# Tuning a helical minibinder against a type 1 glutamine amidotransferase domain-containing protein

This site on a type 1 glutamine amidotransferase domain-containing protein mixes nonpolar side chains with charged groups and exposed backbone. A binder must cover the greasy patches while compensating any polar group that it cuts off from water.

Target sequence: MSKGNVLVVGSNATRIEIQGGGTGPTGQYLNETVVPAMALVAAGYEIVLATPDGTKPHIDPVSDAAQHFDGDEAAHKRGRAFFDDHRAMNDIRTLRSVIEDGIDGYAGVFVPGGQAPAVDLMQDADLGEILRRFHARRKPTAFLCHGPIASLAALPHAKEYRAALIAGDVSEASELARGWQYAGYKMTVFSASEEKPIEEQVLHGKLYFNMPDALRMAGGDVTTNPVDFSPHVIEDRELITGQNPRSDHPLAAKLVEALNRVTVSA

Starting 80-residue minibinder: SNLERARMLLEDAEKLIKEIEKGGDPPNTLWGKGYILFDMIQKIEKYVERIDDPDLAGKAAKVLKRLRKVLKRLNEIFAR

All structures and binding outcomes here are computed rather than measured. Each step alters the working design, the best variant so far, and is judged against it.

## Step 1: Q42V

Binder Q42, on helix 2, rests against target P61 and hydrogen-bonds to its backbone. When Q42V is applied, contact with the target is predicted to weaken. Valine still touches P61 but cannot supply the hydrogen bond, a loss that seems uncompensated in this background. Q42 stays.

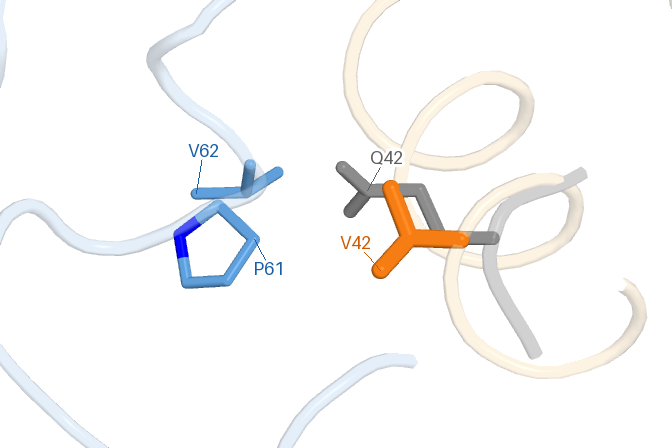
Q42V beside target P61 and V62, with the old side chain gray, the new one orange and target residues blue. Here and below, any dashes link polar atoms that lie close in one sampled model; the text follows the consensus of the predictions, so the two can differ.

## Step 2: K46D

Binder K46, on helix 2, has no consistent target partner. On this prediction, K46D would make binding stronger. Aspartate finds no steady partner either, although binder Y35 gains contact with target V202, so local contacts leave the gain unexplained. K46D enters the working design.

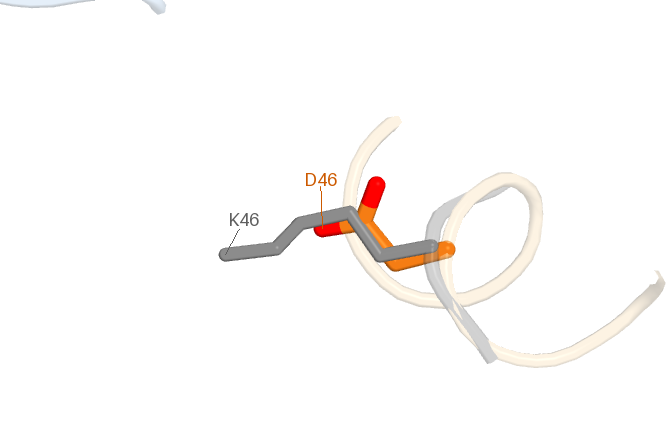
K46D, with no target residue close enough to draw.

## Step 3: F38R

Binder F38, on helix 2, lies against target V62, D64 and A65. In the model, F38R appears highly detrimental to binding. Arginine hydrogen-bonds to target Q67 and the V62 backbone but gives up the ring's packing, probably a poor trade here. F38 stays.

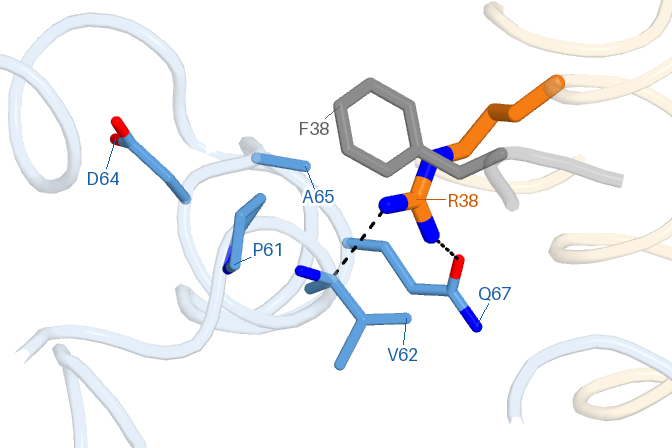
F38R among target P61, V62, D64, A65 and Q67.

## Step 4: W31H

Binder W31, on helix 2, nestles among target Q67, H68, F229, P245 and R246 and hydrogen-bonds with Q67. The predicted consequence of W31H is greatly weakened binding. The variant cannot be placed reliably, so its contacts are unknown. Histidine is plausibly too small and polar to fill the space, and W31 stays.

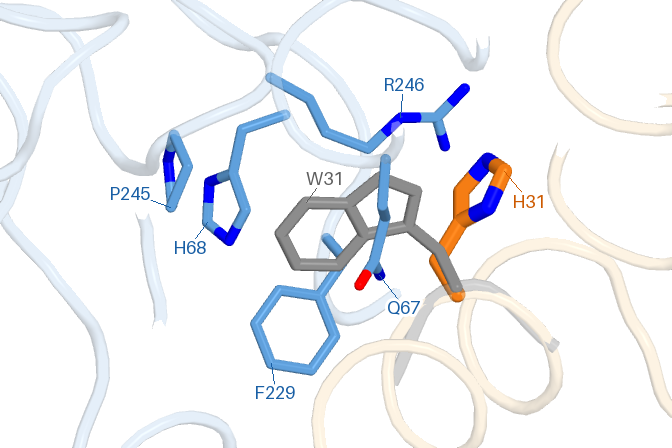
W31H laid onto the earlier design's pose, with target Q67, H68, F229, P245 and R246.

## Step 5: K43I

Binder K43, on helix 2, hydrogen-bonds to the backbone of target V202. After K43I, the binder is expected to hold on much more loosely than the working design does. Isoleucine makes no lasting contact, and binder Q42 loses its bond to target P61. Lysine's reach and polar tip probably matter, and it is retained.

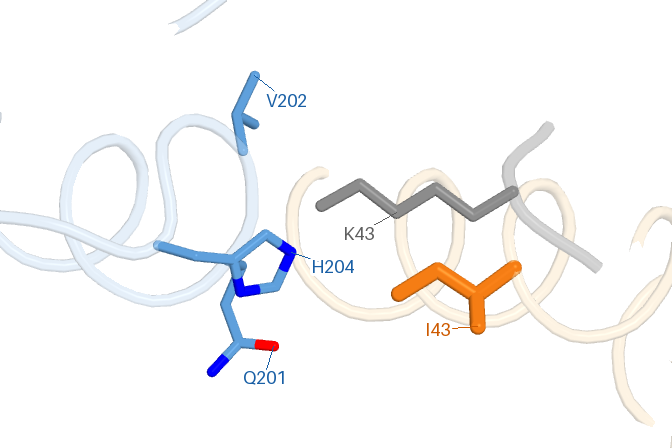
K43I near target Q201, V202 and H204.

## Step 6: Q42F

Binder Q42 still touches target P61 and bonds to its backbone. Swapping in Q42F is predicted to leave a weaker binder. Phenylalanine keeps the packing alone, and contacts gained elsewhere apparently fail to repay the lost bond. The replacement is dropped.

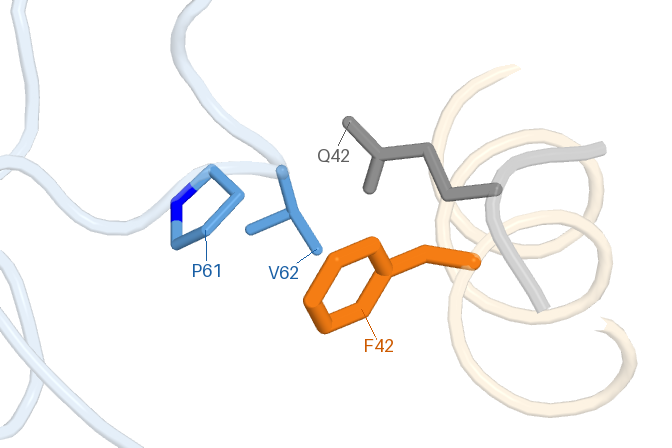
Q42F beside target P61 and V62.

## Step 7: F78Q

Binder F78, on helix 3, leans on target Q67. When F78Q is applied, modelled contact with the target weakens sharply. No trustworthy bound arrangement emerges, so the cause is uncertain, though the ring may help seat helix 3. F78 stays.

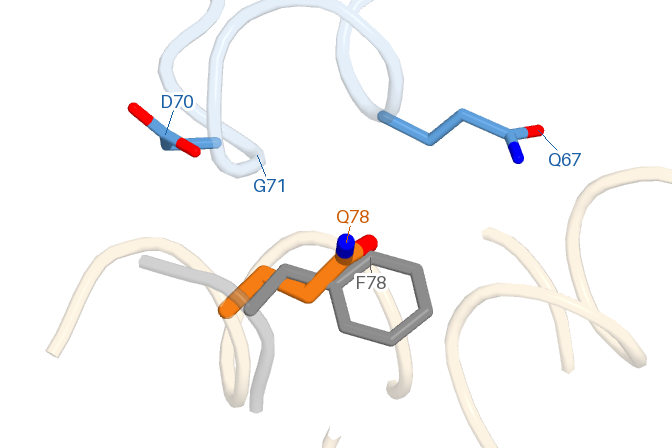
F78Q near target Q67, D70 and G71.

## Step 8: Q42V

Binder Q42, with its packing and hydrogen bond to target P61, is again replaced by valine, now alongside D46. On this prediction, Q42V would make binding stronger. Valine touches target P61 and V62, while binder M8, L9 and D12 on helix 1 engage target H204. This added surface may outweigh the lost bond. Only K46D distinguishes this background from that of step 1, showing how one replacement can change the value of another. Q42V is carried forward.

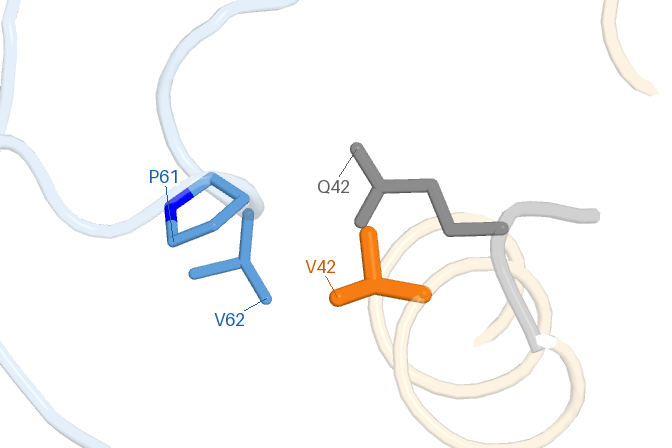
Q42V with target P61 and V62.

## Step 9: D39Y

Binder D39, on helix 2, sits against target V62, I198 and V202. D39Y appears inconsequential for predicted binding. Tyrosine keeps those contacts and hydrogen-bonds to target Q115, but binder Y35 loses target F190, perhaps cancelling the gain. D39 stays.

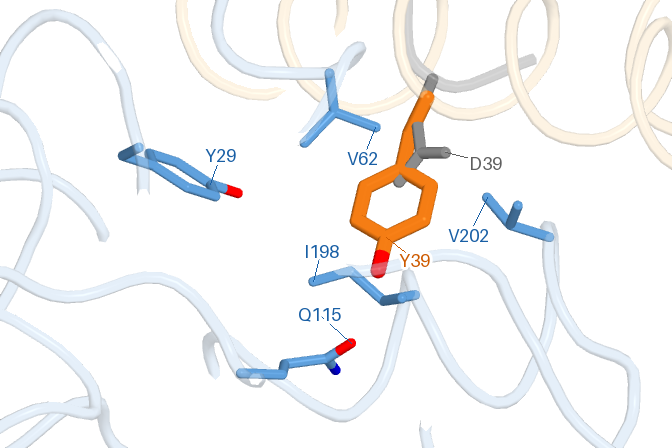
D39Y among target Y29, V62, Q115, I198 and V202.

## Step 10: F38R

Binder F38 now contacts target V62 and A65. The computed consequence of F38R is strengthened binding. Unlike in step 3, arginine preserves the packing, and binder R5 gains hydrogen bonds to the backbone of target Q19 and G21. Binder V42, one helical turn away, may permit this better fit. F38R joins the working design.

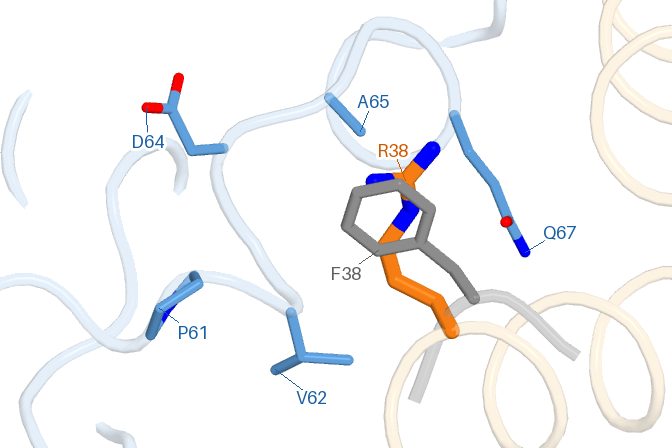
F38R with target P61, V62, D64, A65 and Q67.

## Step 11: A79G

Binder A79, at the end of helix 3, only grazes target G71. After A79G, the binder is expected to hold on about as tightly as the working design does. Glycine just brushes target D70 and G71, suggesting that the methyl group adds little. A79 stays.

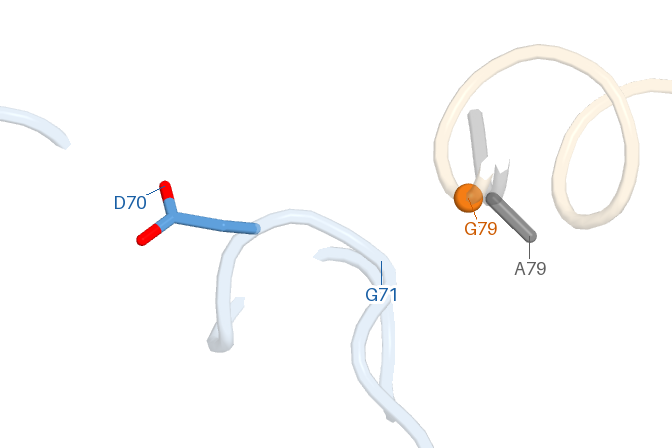
A79G beside target D70 and G71.

## Step 12: D12E

Binder D12, on helix 1, touches and hydrogen-bonds to target H204. Swapping in D12E is predicted to leave a far weaker binder. Glutamate scarcely contacts H204, and binder R5 loses its bonds to the backbone of target Q19, G21 and H204. Since the charge is unchanged, the extra length probably spoils the fit. D12 stays.

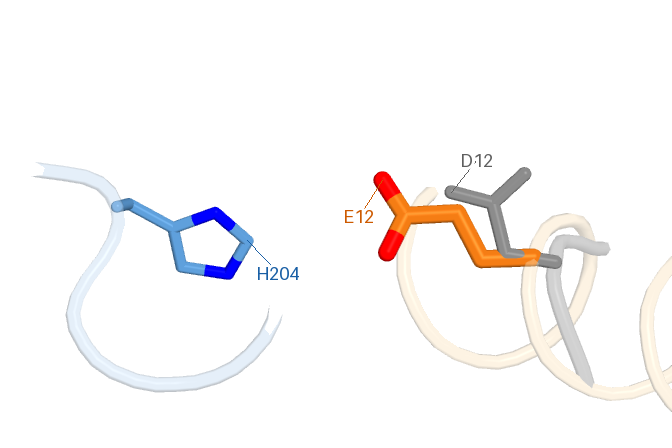
D12E beside target H204, with the old binder laid onto the new pose.

## Step 13: G34L

Binder G34, on helix 2, makes marginal contact with target Q67. When G34L is applied, predicted binding should persist essentially unchanged. Leucine settles against Q67 while binder F78 loses it, so one contact seems to replace another. G34 stays.

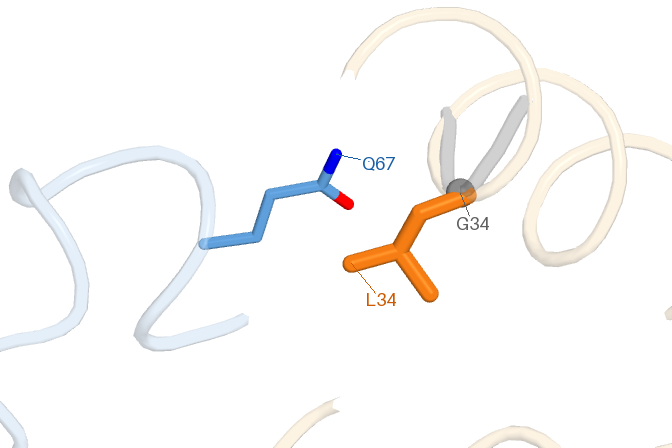
G34L beside target Q67.

## Step 14: D39N/L71E

Binder D39 touches target V62 and V202 and lies near the like-charged target D60, while binder L71, on helix 3, has no regular target contact. On this prediction, D39N/L71E would make binding stronger. N39 fits against target V62, I198 and V202, and E71 skims target A65. Relief of charge repulsion may help, but D39Y also removes that charge without a net gain, and neither replacement is tested alone. Both are carried forward.

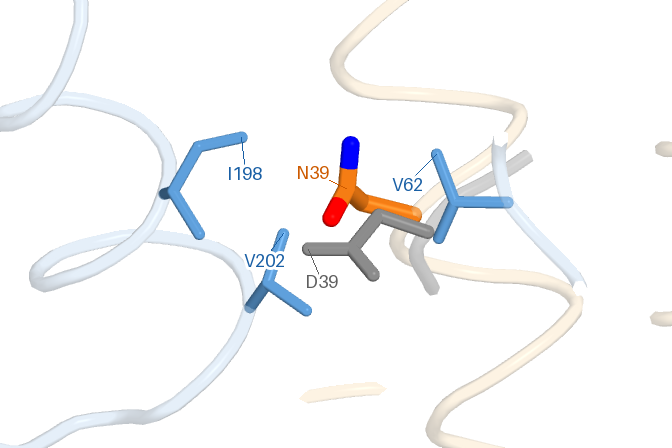
D39N among target V62, I198 and V202.

## Step 15: L9K

Binder L9, on helix 1, spans target V202 and H204. In the model, L9K appears detrimental to binding. Lysine keeps only H204, and binder K43 loses a hydrogen bond to the backbone of target T23. Leucine's branched, nonpolar side chain probably suits V202 better, and it stays.

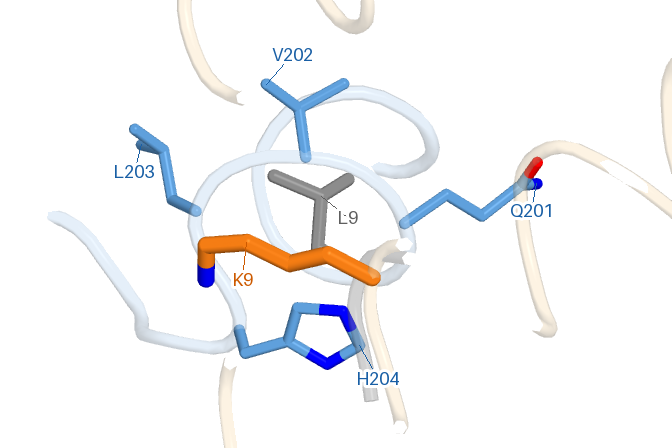
L9K near target Q201, V202, L203 and H204.

## The design with F38R/D39N/Q42V/K46D/L71E

The best design overall is predicted to bind far better than the starting one, and its interface is modelled with confidence.

Final sequence: SNLERARMLLEDAEKLIKEIEKGGDPPNTLWGKGYILRNMIVKIEDYVERIDDPDLAGKAAKVLKRLRKVEKRLNEIFAR

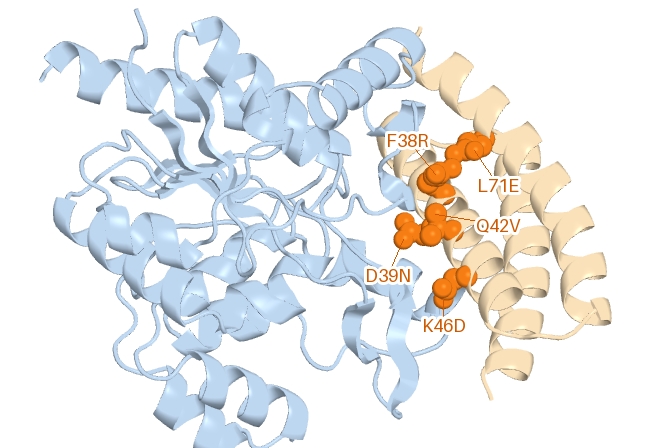
The whole final complex, with the target pale blue, the binder pale orange and side chains that differ from the start as orange spheres.

## What this target wants

The predictions favor an aromatic center on binder helix 2, with W31 against target Q67, F229, P245 and R246, and Y35, never varied here, bonded to target Y29. Binder F78 supports it at target Q67. On helix 1, they favor nonpolar L9 against target V202 and short, acidic D12 bonded to target H204.

Further along helix 2, they favor long, polar K43, which reaches the target backbone, and D46, which forms a salt bridge with target R15 in the final model. Neutral N39 is supported only together with E71. Compact V42 and long R38 suit the patch around target V62 conditionally: valine helps once D46 is present, and arginine once V42 is too.

The predictions argue against shrinking binder W31, making F78 polar, charging L9, lengthening D12, putting isoleucine at 43 or placing phenylalanine at 42. Extra bulk at 34 or 39 brings no computed benefit, so a new contact should always be weighed against those lost elsewhere.